Designing a minibinder against a YraN family protein

How does a small helical protein hold on to a surface where greasy side chains, exposed strand backbone and charged groups sit side by side? This site on a YraN family protein from Oceanospirillum poses that problem. Covering nonpolar surface generally pays, but polar groups stripped of water need new partners.

The target sequence: MTSPTQKAGYKAEDEAESYLISHGLTALERNVHFKTGELDLIMQDRDTLVFVEVRYRKNKRFGSPAETVTRSKQEKLIRSALLYCQKNNITSPWRIDVVAINDNPNSVAREISWIPSAVTA

The starting binder, 64 residues long: SFFDLRFNIVKRDINQSEAKGGSPEIEAFKAKLKAVEGDPSKMSELRALNQEVQAYQREQRRKQ

Folding the sequences together gives this model.
Amino acid sequence: MTSPTQKAGYKAEDEAESYLISHGLTALERNVHFKTGELDLIMQDRDTLVFVEVRYRKNKRFGSPAETVTRSKQEKLIRSALLYCQKNNITSPWRIDVVAINDNPNSVAREISWIPSAVTA
Amino acid sequence: SFFDLRFNIVKRDINQSEAKGGSPEIEAFKAKLKAVEGDPSKMSELRALNQEVQAYQREQRRKQ
């Protein structure tokens, strides 16, 4: 069930969820699968439905690769979000955020970057 | 509505847990869910139940 890589991914999702809860969002569900892809976290921010893509990097490099989502992945996230909204008859506003968690092997401190509306149609 | 969305998620999660094996905790979850059914003023109770069921599911996976 759990490889070292999977354990790091589950820990990153837990950390992202806890971070967003501390900022006023509430959790709905996780890891919702569609043929188009997976939605990592689904949360509520007041009247807005928030799909959260969780990114984890063990070593930070120049730039911010964890915050960067490829256009192909962006398209998959949008398609999956639309399918979720259709399936659940969502008429409220919705958005896709990115939470990037960068681990620094030279430090015990993890870096969390929350980018609201990181993916737009 | 967000109440209906959360209600349906919790109901699904309870049913999935029950399919893996019943327990007194699952019967308590079902009772709590019924107590909030159709009553959006009980959103805070529904949110709490949502978290309880998710924690139960995580604990059951940990025991495997």

Every structure here is modelled, and every verdict on binding is a prediction drawn from those models, with nothing measured. Each mutant carries swaps in the binder and is compared with the parent, the best design so far.

Q: Tighter or looser binding after R58K?

A: Tighter, the prediction says. In binder helix 3, R58 sits near the target's R30, positive against positive. Lysine instead forms a salt bridge with target D14, plausibly trading repulsion for attraction. This mutant becomes the parent.

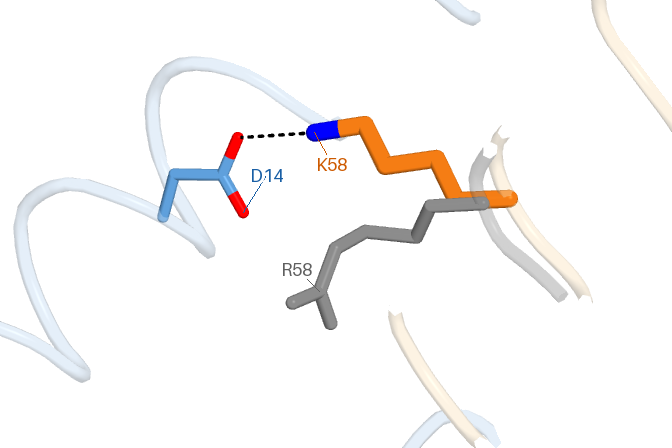
R58K beside target D14, with the old side chain gray, the new one orange and target residues blue. Only one of the repeated predictions is pictured each time, with dashes for its possible hydrogen bonds; the text counts only contacts that most of the models share.

Q: Is predicted binding worse or better with G22P+M43R?

A: Better. Neither loop position 22 nor helix 3 position 43 holds a steady target contact before or after, so the contacts offer no explanation. Both swaps are carried forward.

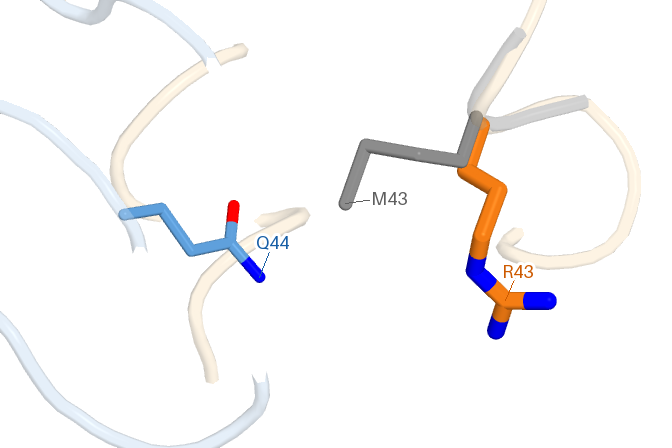
M43R with target Q44.

Q: Is complex formation favoured or disfavoured by F2L?

A: Strongly disfavoured in the model. The phenylalanine in binder helix 1 rests against target Q44, D47, T48, L49 and S92. The smaller leucine loses T48 and L49, suggesting that here it underfills the patch. The parent stays.

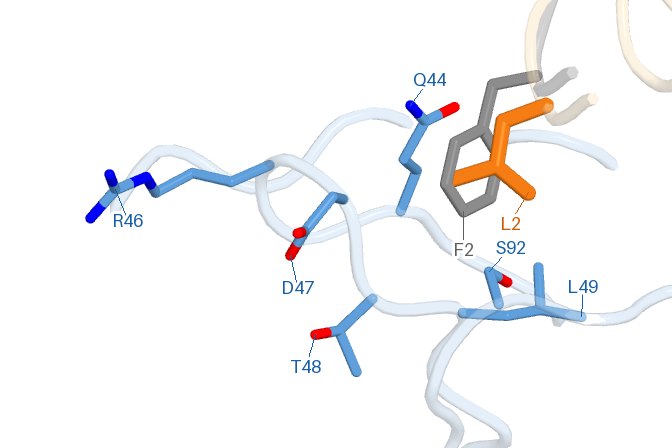
F2L among target Q44, D47, T48, L49 and S92.

Q: Does N50Q leave affinity intact?

A: No, predicted affinity drops. The asparagine in helix 3 only grazes target A27 and L28, while the longer glutamine hydrogen-bonds to the L28 backbone. However, binder F2 loses target S92, and binder R6 loses its hydrogen bonds to target T26 and Q44, which probably outweighs the gain.

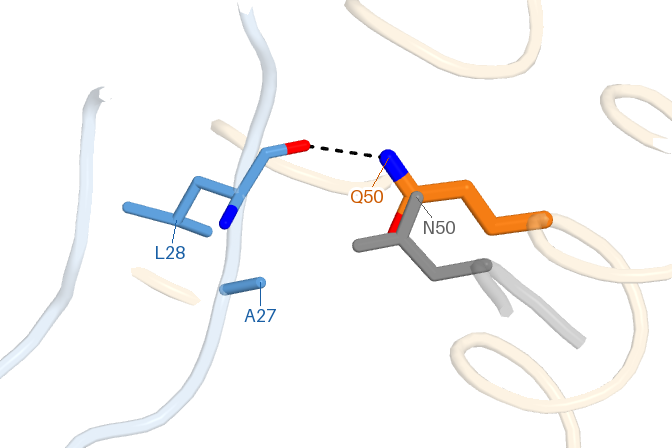
N50Q with target A27 and L28.

Q: Would one expect L5N+N50V to bind less well than the parent?

A: Yes, far weaker binding is expected, and no reliable pose emerges. The parent's L5 lies against target L28 and N88. Making it polar may spoil that packing, though N50V could share the blame.

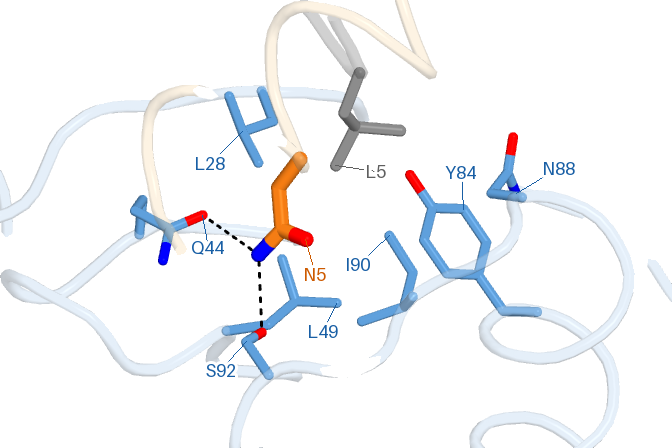
L5N near target L28, L49, Y84 and N88.

Q: Tighter or looser after F2E+R6A+R12A?

A: Much looser by prediction, with the binder's placement uncertain. The swaps remove the ring of F2, the hydrogen bonds from R6 to target T26, Q44 and the A27 backbone, and the salt bridge from R12 to target E29. Their separate costs cannot be untangled here.

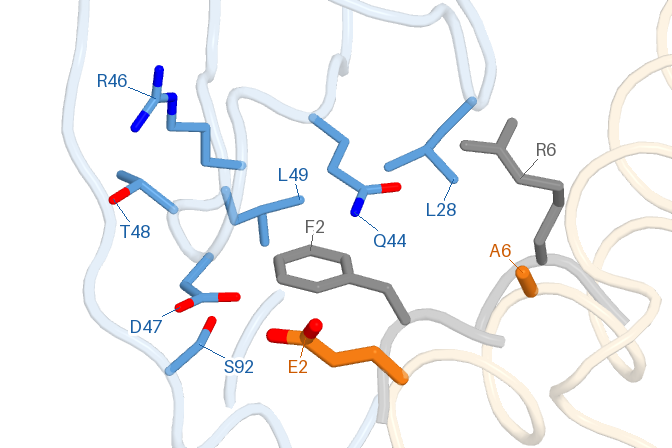
F2E and R6A laid onto the parent's pose, near target L28, Q44, D47 and L49.

Q: Is binding worse or better with F2N?

A: Far worse, as modelled. Of the target patch that phenylalanine covers, asparagine keeps only Q44. It hydrogen-bonds there, while binder R6 loses its own bond to that residue. A small polar group seems a poor substitute for broad packing.

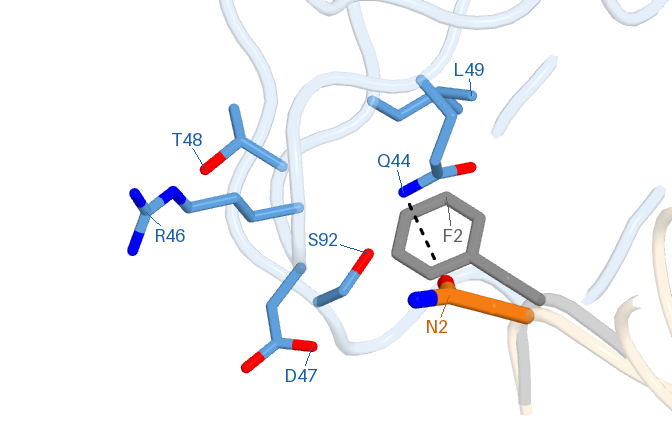
F2N among target Q44, D47, T48, L49 and S92.

Q: Does N50T favour or disfavour the complex?

A: It is predicted to disfavour it heavily. Threonine brushes target A27 and L28 much as asparagine does, but binder Q54 loses its hydrogen bond to the target's L28 backbone. Perhaps the branched side chain disturbs how helix 3 sits.

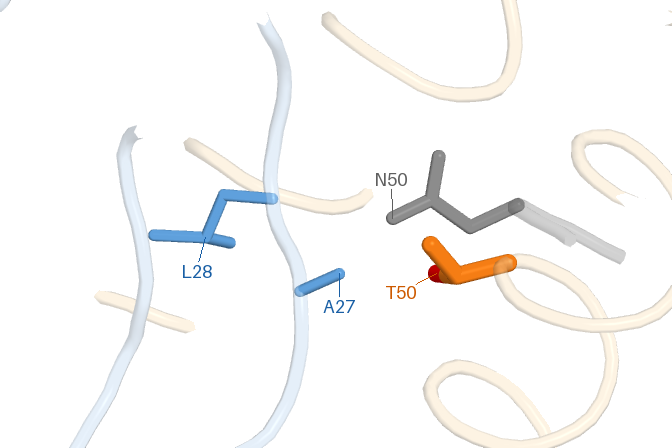
N50T with target A27 and L28.

Q: Does affinity remain intact with R12I?

A: No, computed affinity falls sharply, and the model finds no convincing pose. Isoleucine cannot replace arginine's salt bridge to target E29. Since the swap comes alone, it points to that charge pair as an anchor for helix 1.

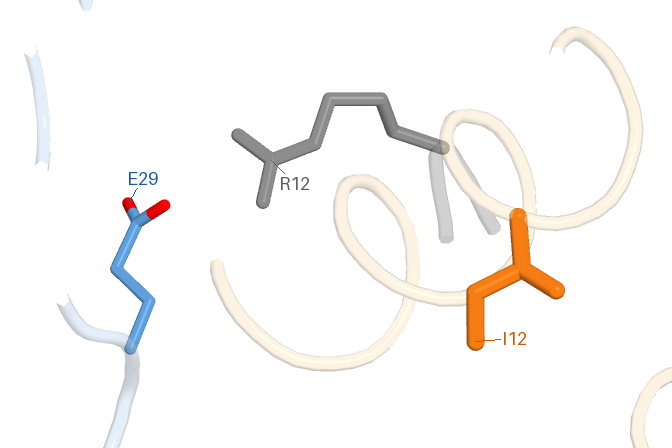
R12I laid onto the parent's pose, beside target E29.

Q: Should we anticipate weaker binding from I9Q+R47E?

A: Yes, much weaker binding is predicted, with no trustworthy pose. In the parent, I9 covers target L28 and E29, and R47 leans on target T26. Lost nonpolar packing, the reversed charge, or both could be responsible.

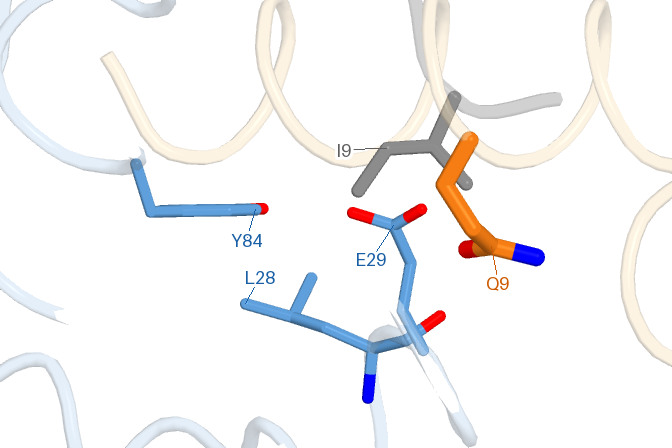
I9Q near target L28, E29 and Y84.

Q: Tighter or looser after L5F+R6L+N50I?

A: Far looser in the prediction, which leaves the pose unresolved. Leucine cannot make the side-chain hydrogen bonds of binder R6, and the new shapes at positions 5 and 50 may fit badly around target L28.

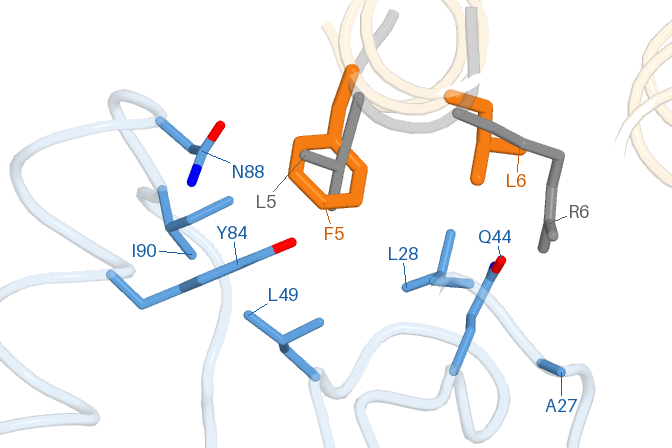
R6L and L5F laid onto the parent's pose, near target A27, L28, Q44 and N88.

Q: Is binding worse or better with I9V+Q54K?

A: Much worse, as computed. Valine keeps target E29 but loses L28. Lysine gives up glutamine's bond to the target's L28 backbone for a salt bridge with E17, close to the positive R30. Binder L5 gains target Y84 and binder Q51 bonds to the target's A27 backbone, yet these gains apparently cannot offset the losses at L28.

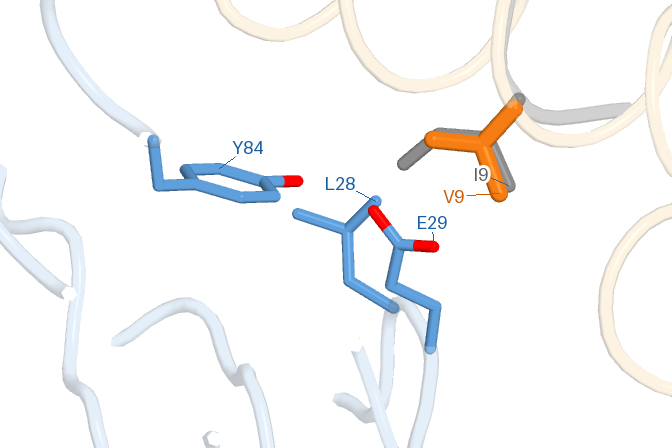
I9V near target L28, E29 and Y84.

Q: Is complex formation favoured or disfavoured by L5F+R6L+R47I?

A: Greatly disfavoured, by prediction, and again no dependable pose appears. L5F+R6L now fares badly with a different companion, this one at the contact with target T26. Suspicion falls on the shared pair, though neither swap is isolated.

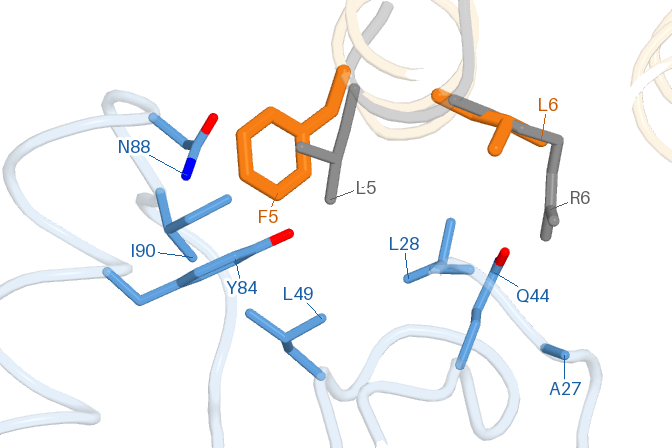
L5F and R6L laid onto the parent's pose, near target L28, Q44, Y84 and N88.

Q: Does F2L+R6L leave affinity intact?

A: No, modelled affinity drops steeply. Binder L2 reaches only target Q44 and D47, and binder L6 touches target L28 without arginine's hydrogen bonds. New contacts, from binder L5 to target Y84 and binder N50 to the target's A27 backbone, do not appear to compensate.

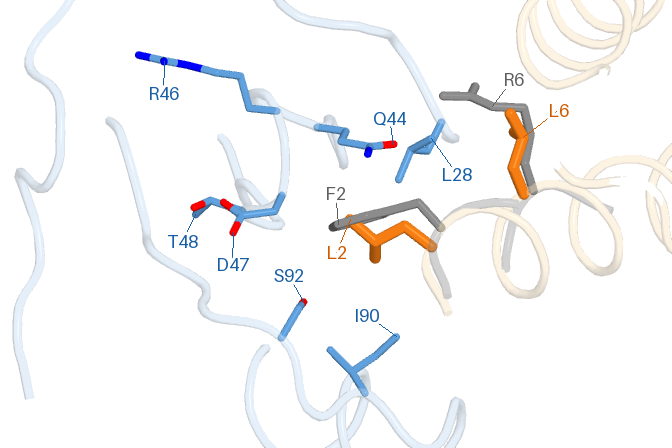
F2L and R6L near target L28, Q44, D47 and S92.

Q: Would one expect R12E+K58Q to bind less well than the parent?

A: Yes, far weaker binding is expected, and the pose is in doubt. The swaps remove the positive partners of target E29 and D14, and the new glutamate may repel E29. The parent still carries just G22P+M43R+R58K.

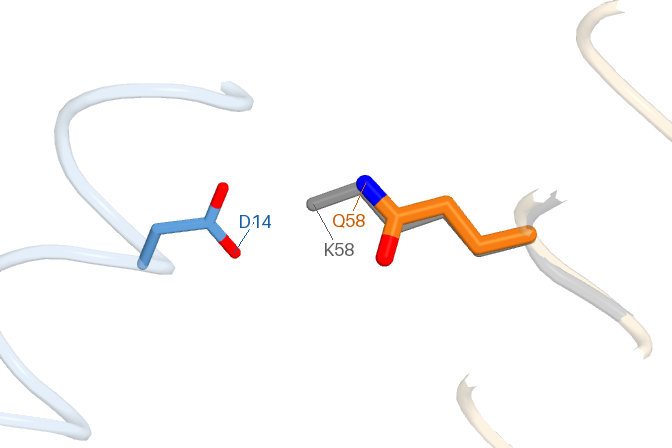
K58Q laid onto the parent's pose, beside target D14.

Q: Tighter or looser after F2L+R47V+Q54R?

A: Tighter, the model predicts, and this becomes the parent. Leucine now reaches the whole patch that phenylalanine covers, and valine keeps the contact with target T26. Binder R54 trades the bond to the target's L28 backbone for a salt bridge with E17, despite R30 nearby. Binder L5 gains target L49 and Y84, and binder Q51 bonds to the target's A27 backbone. Since F2L alone fares badly, its companions probably help the binder settle differently.

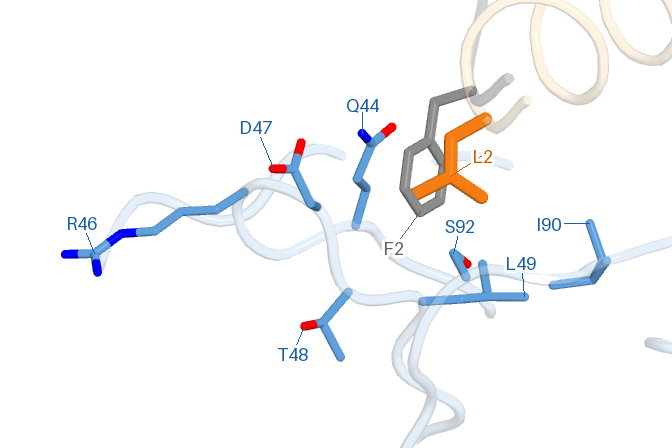
F2L with target Q44, D47, T48, L49, I90 and S92.

Q: Is predicted binding worse or better with R43T+V47H?

A: Far worse. Threonine loses arginine's glancing touch on target Q44, while histidine still meets target T26. Farther along helix 3, K58 loses its salt bridge to target D14, hinting that the swaps shift the helix.

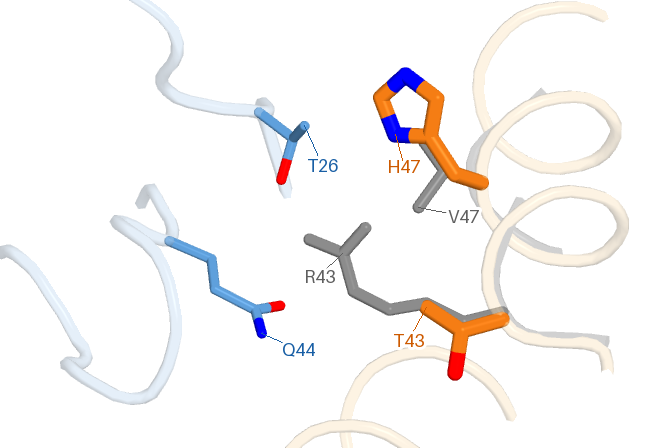
V47H and R43T with target T26 and Q44.

Q: Is the complex favoured or disfavoured by R6N+R43N+K58H?

A: Disfavoured, as modelled. Binder N6 keeps target L28 but none of arginine's hydrogen bonds, N43 leaves target Q44, and H58 lets go of target D14. A hydrogen bond to target backbone appears at binder N50 as another disappears at Q51. The losses at positions 6 and 58 are the likeliest cause.

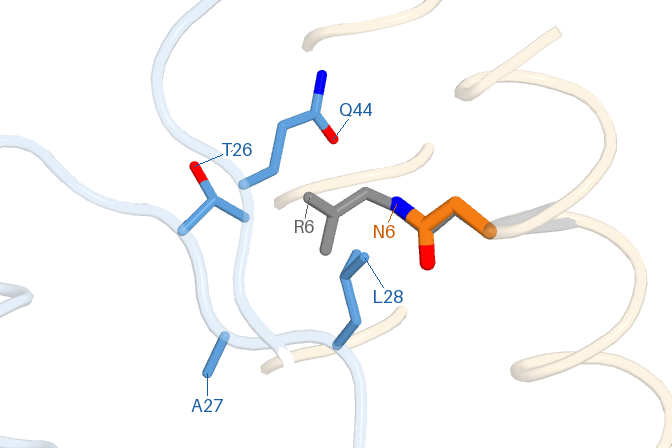
R6N near target T26, A27, L28 and Q44.

Q: Does L2S+I9N leave affinity intact?

A: No, predicted affinity plunges, and the binder has no well-defined placement. Small polar residues replace the nonpolar ones that meet the target around L49 and L28, presumably stripping helix 1 of much of its packing.

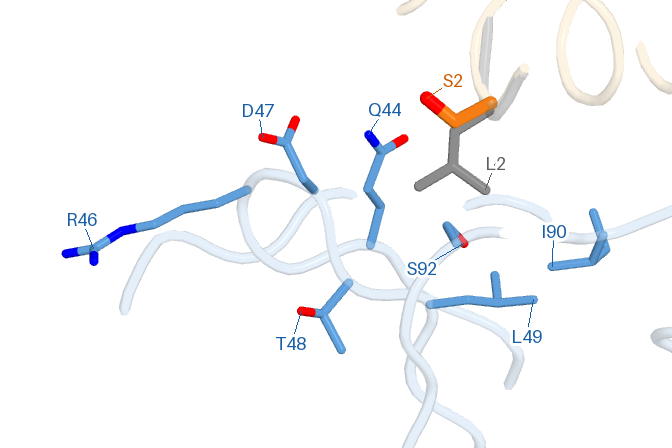
L2S laid onto the parent's pose, near target Q44, D47, T48, L49 and S92.

The best design overall is therefore the start plus F2L+G22P+M43R+R47V+Q54R+R58K. It is predicted to bind far better than the start, with a confidently modelled interface.

Its sequence: SLFDLRFNIVKRDINQSEAKGPSPEIEAFKAKLKAVEGDPSKRSELVALNQEVRAYQKEQRRKQ

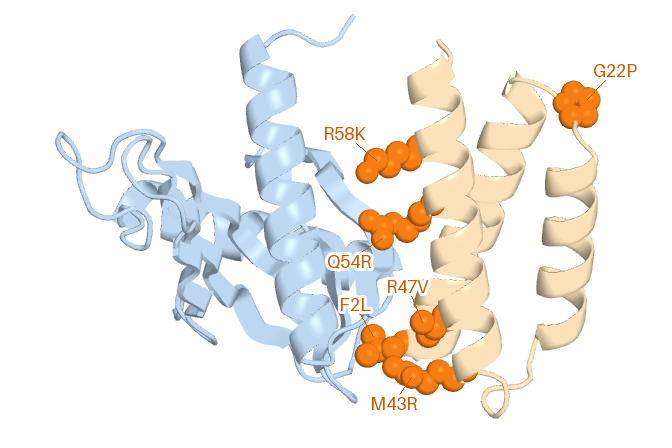
The final complex, with the target pale blue, the binder pale orange and side chains that differ from the start as orange spheres.

What does this target want? On binder helix 1, the predictions favour nonpolar packing alongside arginines. Position 2 needs to cover target Q44, D47, T48, L49 and S92, as phenylalanine does and leucine does only in suitable company. Leucine at 5 meets target L49, Y84, N88 and I90, and isoleucine at 9 covers target L28 and E29. Binder R6 hydrogen-bonds to target T26, Q44 and the A27 backbone, while binder R12 pairs with target E29.

On helix 3, the favoured combination sets valine at 47 against target T26, glutamine at 51 against the target's A27 backbone, and arginine at 54 and lysine at 58 opposite target E17 and D14. No tested replacement improves on binder N50. The predictions argue against polar residues at 2, 5 and 9, against giving up the arginines at 6 and 12, and against judging a new contact without checking what is lost elsewhere.